The surface covered by the binder in this case is made of short stretches of helix, the loops beside them and a small piece of strand. It belongs to a DNA-binding protein from Hyphomicrobiales, and the binder is a nanobody. All structures here are computed, so every effect on binding is a prediction and not a measurement.

Target: MSETQKLLREIEEFVRVSPMSETTFGRKAVNDGKLVPRLRAGGSVTLEKAADIRRFIAANAATVAGHSPAVSANRDAEITGGAA

Starting nanobody: QVQLQESGGGLVQAGGSLRLSCAASGGTSSIKAVGWFRQAPGKEREFVAASRWDKGYTYYADSVRGRFTISRDNAKNTVYLEMNSLKPEDTAVYYCAADTDGGGSATDPEDYDFWGQGTQVTVSS

This is the structural model for those sequences.
């Protein structure tokens, strides 16, 4: 697995459970809201930006470590069934 | 457009419980995330709890984890914040907020489009 593929996998796992979207992740981590789509399309980042991305993930780890499954006020409403 | 109205605030003794409600109207099926924030006098507005219904996860500030629960009743278009084991430090105006675009962060107040007017919670010792 390439270094870029390893980084993309790290980003995707963090964003999956994170309160932020991929767009917000890119914007807050490296000022690039298109970061994740670009990496999926075969793009790359400098070593400096890769370090910034990993530093951002580490700084936000506590927030995602505290995530929990969504809770419905009644049992017939599930998050996977969507809104109303 | 989405409109939000909080209720359920009041005066309660330390160790007590309250359940806040956030009644939503107007375009409620478009809501992707709901958050609760609070502001105490002389302090900045702080994150309390949020749910990203599009991801199926909830998030809590460390200071409330295990004591507060955010939940949703789709039939009533209402989001709740159940607050247990209340402490004087929980005294604040509590605001609910809704995001309909899904492009931001659920813990960041700047990423919410719609806000309620707030409800006061006062916890006496």
């Amino acid at each position: 697995m390439s270094e870029t593929q390893k980084l993309l996998r790290e980003i995707e796992e963090f964003v999956r459970v994170s309160p932020m979207s991929e767009t917000t992740f890119g914007r807050k981590a490296v000022n690039d809201g298109k970061l994740v789509p670009r990496l999926r399309a075969g793009g790359s980042v400098t070593l400096e930006k890769a370090a910034d991305i990993r530093r951002f993930i580490a700084a936000n780890a506590a927030t995602v470590a505290g995530h929990s499954p969504a809770v419905s006020a009644n049992r017939d409403a599930e998050i996977t069934g969507g809104a109303a | 457009q989405v409109q939000l109205q909080e209720s359920g605030g009041g005066l309660v003794q330390a160790g007590g419980s309250l359940r806040l409600s956030c009644a939503a109207s107007g375009g409620t099926s478009s809501i992707k995330a709901v958050g609760w924030f609070r502001q105490a006098p002389g302090k900045e507005r702080e994150f309390v709890a949020a749910s990203r219904w599009d991801k199926g996860y909830t998030y809590y500030a460390d200071s409330v984890r295990g004591r507060f629960t955010i939940s949703r009743d789709n039939a009533k278009n209402t989001v709740y914040l159940e607050m247990n084991s209340l402490k004087p430090e929980d005294t604040a105006v509590y605001y609910c907020a809704a995001d309909t675009d899904g492009g931001g962060s659920a813990t960041d107040p700047e990423d919410y489009d719609f806000w309620g007017q707030g409800t006061q919670v006062t916890v006496s010792s």

Residues are numbered sequentially along each chain, not by an antibody scheme. Changes always refer to the nanobody, whose variable loops are CDR1, CDR2 and CDR3. Each design derives from the parent sequence, the best found up to that point.

The first design combines S29->T in CDR1, S51->T in CDR2 and T107->I in CDR3. The starting nanobody has no reliable placement on the target, so the old residues have no assignable partners. Once these changes are introduced, the nanobody becomes a weaker binder by prediction. Its placement stays uncertain, leaving no contacts to explain the decline.

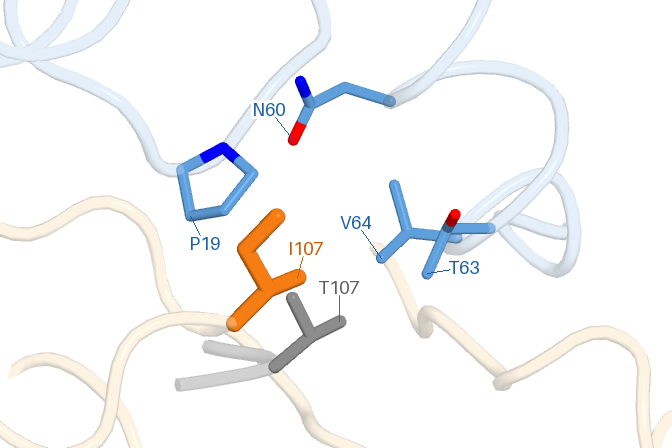
T107->I near target P19, N60, T63 and V64, with the old side chain gray, the new one orange and target residues blue. Here and below, any dashes link polar atoms that lie close in one sampled model; a bond that most other predictions lack is treated as absent in the text.

T58->L replaces a small polar CDR2 residue, also without known partners, with a larger hydrophobic one. In silico, this should lower affinity for the target. No dependable interface emerges, and the cause is unclear.

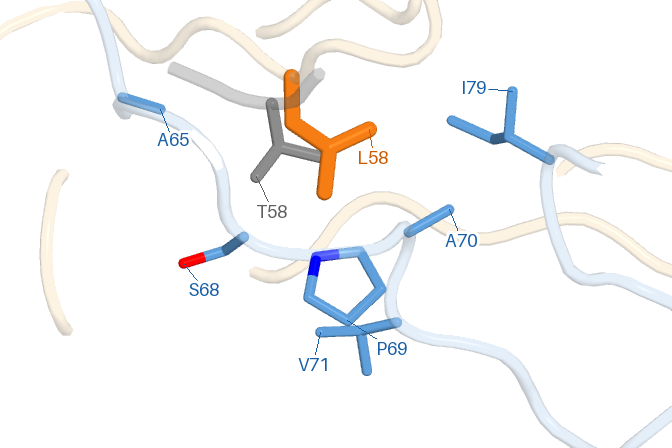
T58->L with target S68, P69, A70 and V71.

S51->G and Y59->Q remove a small side chain and an aromatic ring from CDR2, neither with established contacts. Upon these changes, the complex is predicted to form less readily. The nanobody remains unsettled, and the effects cannot be separated.

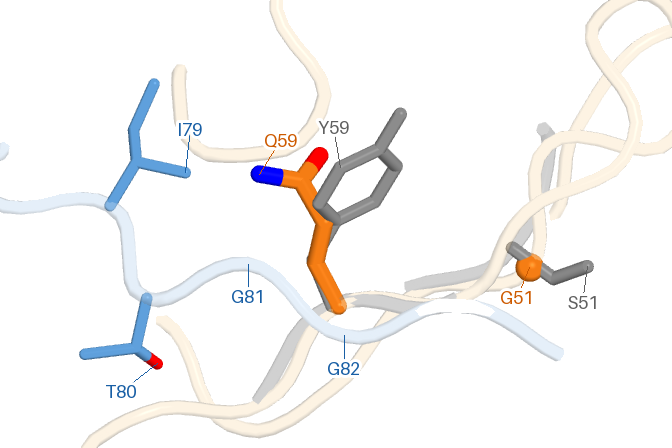
Y59->Q and S51->G near target I79 to G82, with the old binder overlaid on the new pose.

The next design pairs Y59->T in CDR2 with G104->Q and D108->E in CDR3, where partners are likewise undefined. With these in place, the modeled binder underperforms the parent sequence. Again there is no credible pose to interpret.

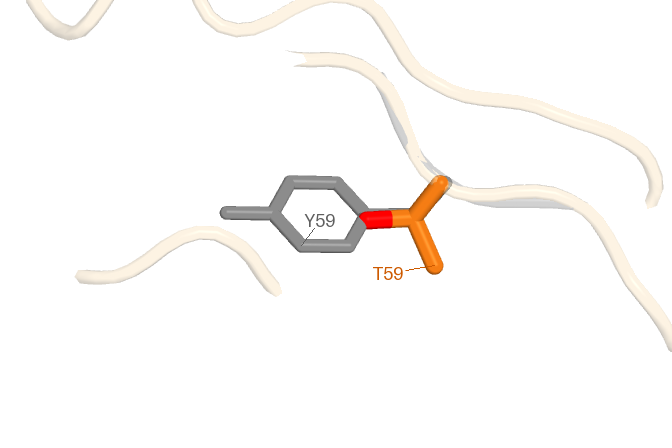
Y59->T, with the old binder overlaid on the new pose and no target residue close enough to draw.

W53->F and G56->Y in CDR2, with A106->F in CDR3, put new aromatic rings at positions with no known contacts. Once they are introduced, the nanobody is expected to bind more weakly. The added rings bring no defined binding mode.

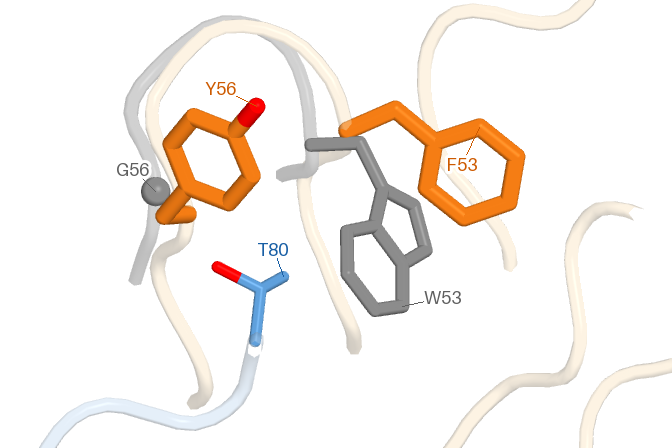
G56->Y and W53->F with target T80, the old binder overlaid on the new pose.

S105->D puts a negative charge on a CDR3 residue that has no identifiable partner. In silico, this should raise affinity for the target. A well-defined complex now appears, in which D105 rests against target M20 and forms a salt bridge with target K28. A charge pair beside a nonpolar contact plausibly anchors the loop in one orientation. This design becomes the parent sequence.

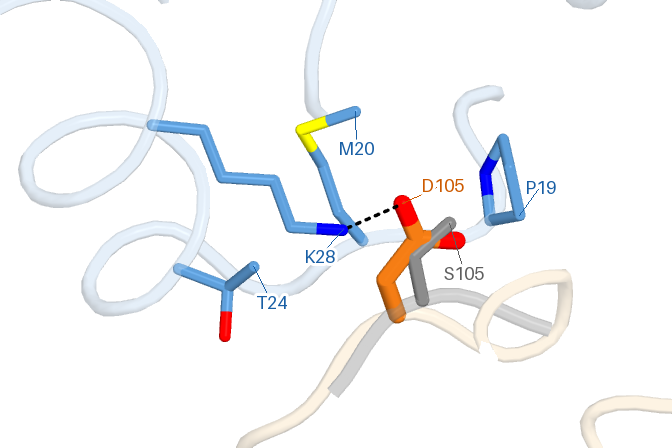
S105->D with target P19, M20, T24 and K28.

S51->Y and G56->P in CDR2 are combined with D108->L in CDR3. In the parent, S51 grazes target A70, G56 shares a backbone hydrogen bond with A70, and D108 pairs with target K28. Upon these changes, the modeled complex forms far less readily. The defined pose is lost. Proline restricts the backbone and lacks an amide hydrogen, leucine cannot form a salt bridge, and tyrosine needs room, so any of them could be responsible.

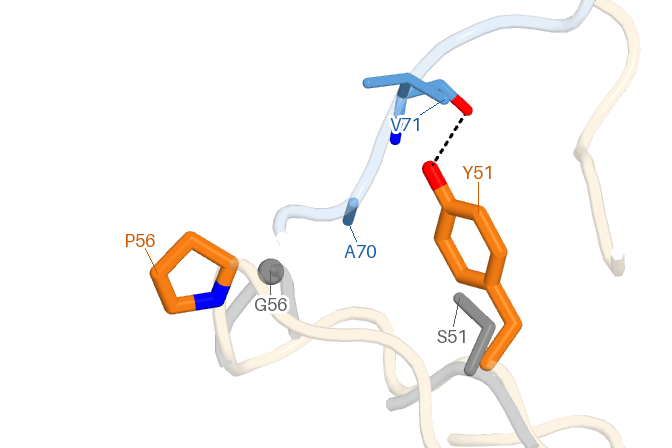
G56->P and S51->Y with target A70 and V71.

D105->W and A106->Y enlarge neighboring CDR3 residues. D105 contacts target M20 and K28, while A106 lies against target P19 and hydrogen bonds to it, backbone to backbone. With both rings in place, the binder is predicted to fall far short of the parent sequence. It has no reliable placement, probably because the charge pair is gone, the rings crowd a close-fitting loop, or both.

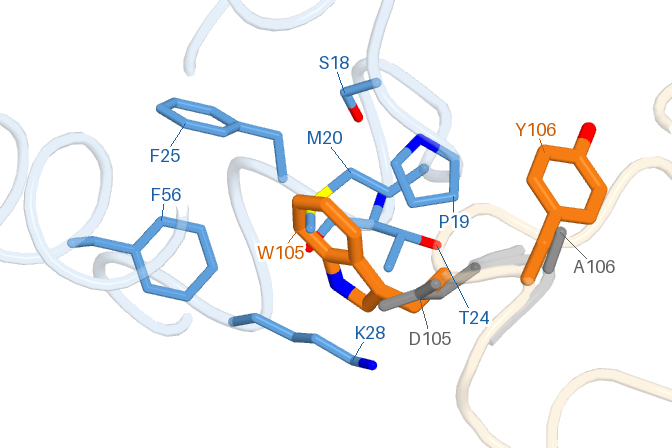
D105->W and A106->Y overlaid on the parent's pose, with target P19, M20, T24 and K28.

G103->N, D105->Q and A106->I alter the same pair along with G103, whose backbone hydrogen bonds to target S21 and T24. Once they are introduced, the nanobody becomes a much weaker binder in the model. The pose again becomes uncertain. Glutamine is polar but uncharged, so the result fits a need for acid at 105, though the branched isoleucine could also interfere.

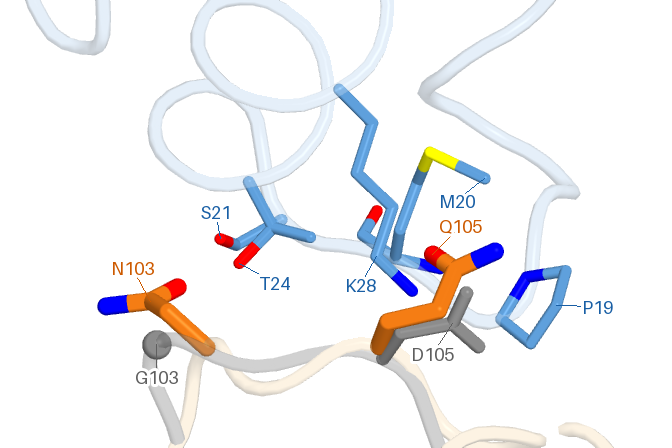
G103->N and D105->Q overlaid on the parent's pose, with target M20, S21, T24 and K28.

K55->N in CDR2 accompanies G103->N and D113->K in CDR3. K55 donates hydrogen bonds to the backbone of target V15, S18 and M20, G103 binds target S21 and T24, and D113 has no lasting contact. In silico, these changes should leave affinity about the same. N55 finds the backbone of target R16 and S18, N103 keeps the glycine's bonds, and binder R52 shifts from target P19 to S18 and M20. These polar contacts appear adaptable, and the tolerance of N103 suggests that the previous loss arose at 105 or 106. The parent sequence is retained.

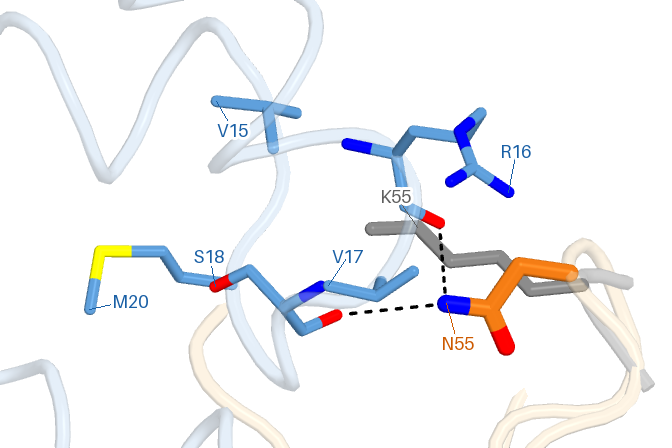
K55->N with target V15, R16, V17, S18 and M20.

Y57->W and Y59->W exchange the CDR2 tyrosines for tryptophans. Y57 touches target H67, while Y59 lies against target V17, S18, P19 and H67 and hydrogen bonds to the backbone of V17 and S18. Upon these changes, the complex is predicted to form more readily. W57 now covers target V17, H67, S68 and P69. W59 keeps the tyrosine's packing and its bond to V17, and also reaches target T63. Broader rings probably bury more of this patch, outweighing some contacts lost by binder R52 and T58. Both changes are carried forward.

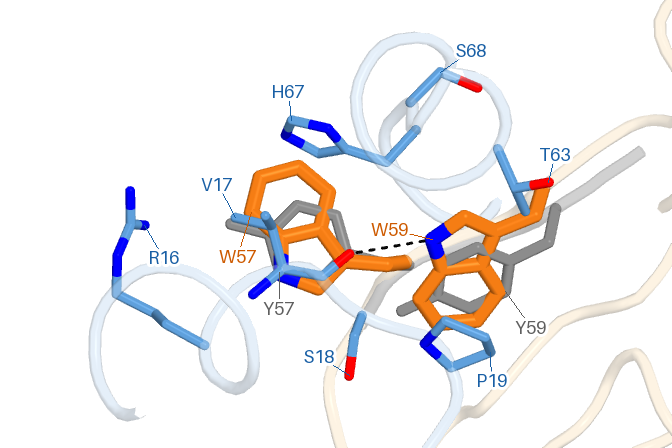
Y57->W and Y59->W with target V17, S18, P19, T63, H67 and S68.

K32->Y in CDR1 joins G103->E and T107->I in CDR3. K32 has no persistent partner, G103 binds target S21 and T24 through its backbone, and T107 lies on target P19. With these changes in place, the modeled binder outperforms the parent sequence. E103 hydrogen bonds to S21, the backbone of binder G104 takes over the bonds to S21 and T24, and binder R52 regains its bond to P19. I107 stays on P19, whose nonpolar ring may suit it better, while Y32 makes no steady contact. No single change can be credited, and all three enter the parent sequence.

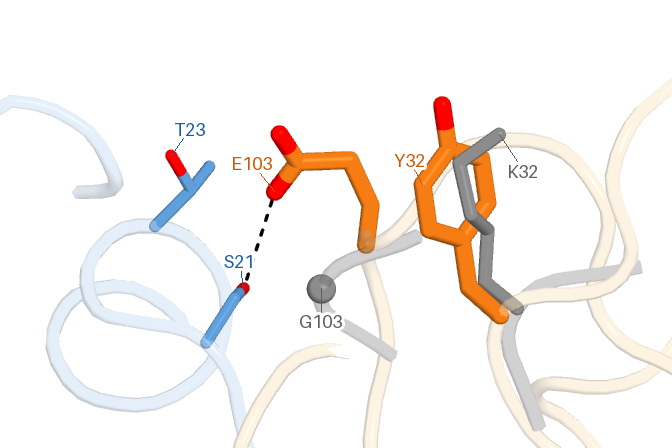
G103->E and K32->Y with target S21 and T23.

W59->Y restores the original residue where tryptophan bonds to target V17 and spans V17, S18, P19, T63 and H67. Once it is introduced, the nanobody becomes a weaker binder by prediction. Tyrosine recovers the hydrogen bond to S18 but misses T63, and binder D111 loses a salt bridge to target R27. This isolated change suggests that the larger ring is worth more here than an extra hydrogen bond.

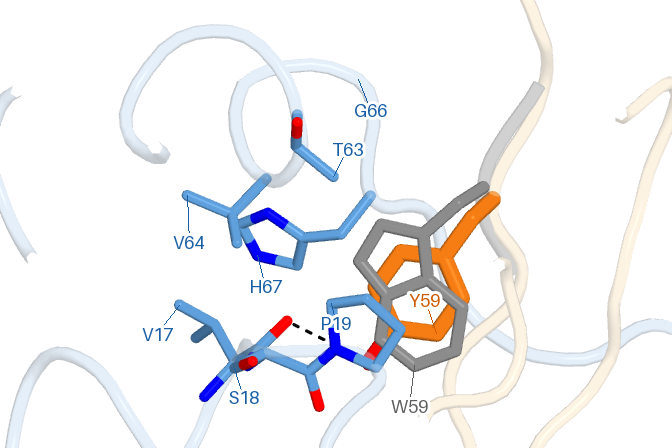
W59->Y with target V17, S18, P19, T63 and H67.

K55->V and W59->L make two CDR2 positions aliphatic. K55 binds the backbone of target V15, S18 and M20, and W59 covers the patch around target P19. In silico, the pair should sharply lower affinity. No trustworthy pose remains. Neither new side chain can donate a hydrogen bond, and leucine offers less surface, so either change may contribute.

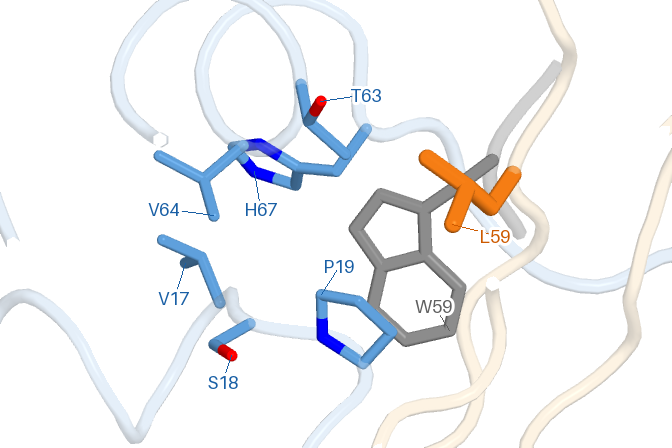
W59->L overlaid on the parent's pose, with target V17, S18, P19, T63 and H67.

G56->A adds a methyl group to the CDR2 residue that pairs with the backbone of target A70. Upon this change, the complex is expected to form far less readily. The A70 bond survives, although binder G104 loses its bonds to target S21 and T24. Local contacts do not explain so large an effect. The loop may need a backbone shape that only glycine adopts easily.

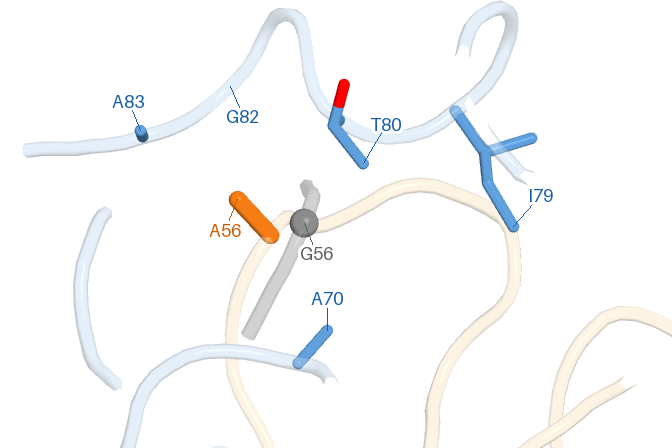
G56->A with target A70, I79, T80, G82 and A83.

T58->L returns in the current parent, where T58 shares a backbone hydrogen bond with target S68. With leucine in place, the binder is predicted to perform far below the parent sequence. That bond disappears, and L58 only brushes target G66, H67 and S72. Framework residues S71 and R72 of the binder also lose contact with target V71. Threonine favors extended backbones, and the bulkier leucine may disturb the pairing along this edge.

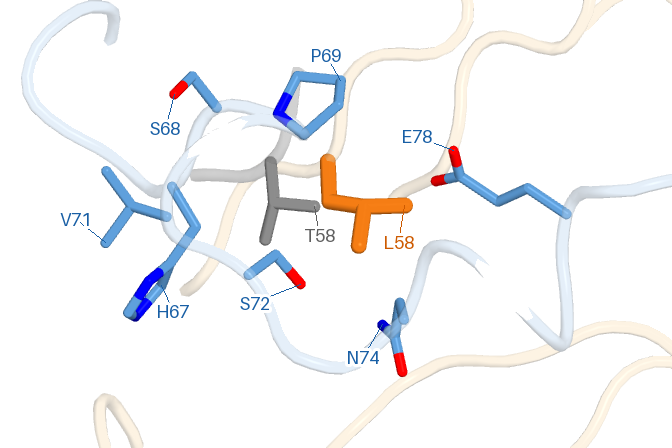
T58->L with target H67, S68, P69, V71 and S72.

G56->Y and W59->T replace the glycine bonded to target A70 and the tryptophan spanning target V17, P19 and H67. Once they are introduced, the modeled nanobody becomes a much weaker binder. It has no dependable pose, consistent with the earlier cost of both enlarging position 56 and shrinking position 59.

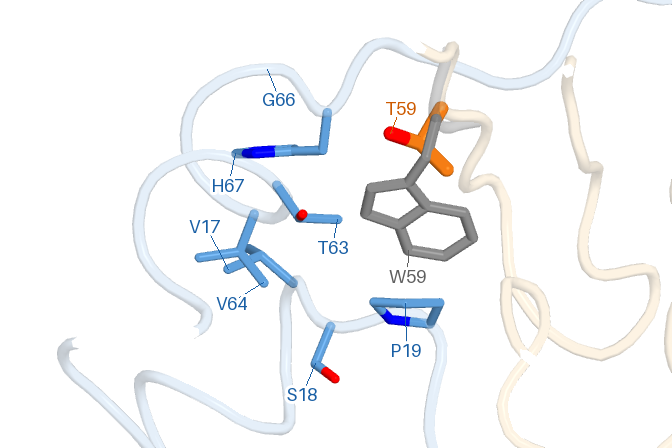
W59->T overlaid on the parent's pose, with target V17, S18, P19, T63 and H67.

The best design overall carries K32->Y, Y57->W, Y59->W, G103->E, S105->D and T107->I. It has a well-defined modeled interface and is predicted to bind far better than the starting nanobody.

Final nanobody: QVQLQESGGGLVQAGGSLRLSCAASGGTSSIYAVGWFRQAPGKEREFVAASRWDKGWTWYADSVRGRFTISRDNAKNTVYLEMNSLKPEDTAVYYCAADTDGEGDAIDPEDYDFWGQGTQVTVSS

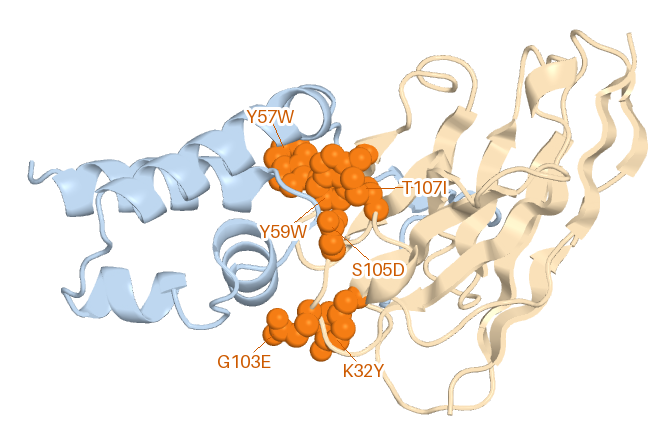
The final complex, with the target pale blue, the binder pale orange and side chains that differ from the start as orange spheres.

For this target, the predictions favor an acidic CDR3 facing target R27 and K28. Aspartate at 105 has the clearest support, with D108 and D111 adding salt bridges. Binder E103 and G104 hydrogen bond around target S21, while A106 and I107 fit against target P19. In CDR2, the models favor broad aromatic rings at 57 and especially 59 over target V17, P19 and H67, along with hydrogen bond donors at 52 and 55 facing the target's backbone. Binder G56, T58 and framework R72 pair with the backbone from target S68 to A73.

The predictions argue against enlarging G56, placing leucine at 58 or shrinking W59. On the evidence of combined changes only, they also disfavor removing the acids at 105 and 108, adding bulk at 106 and making position 55 nonpolar.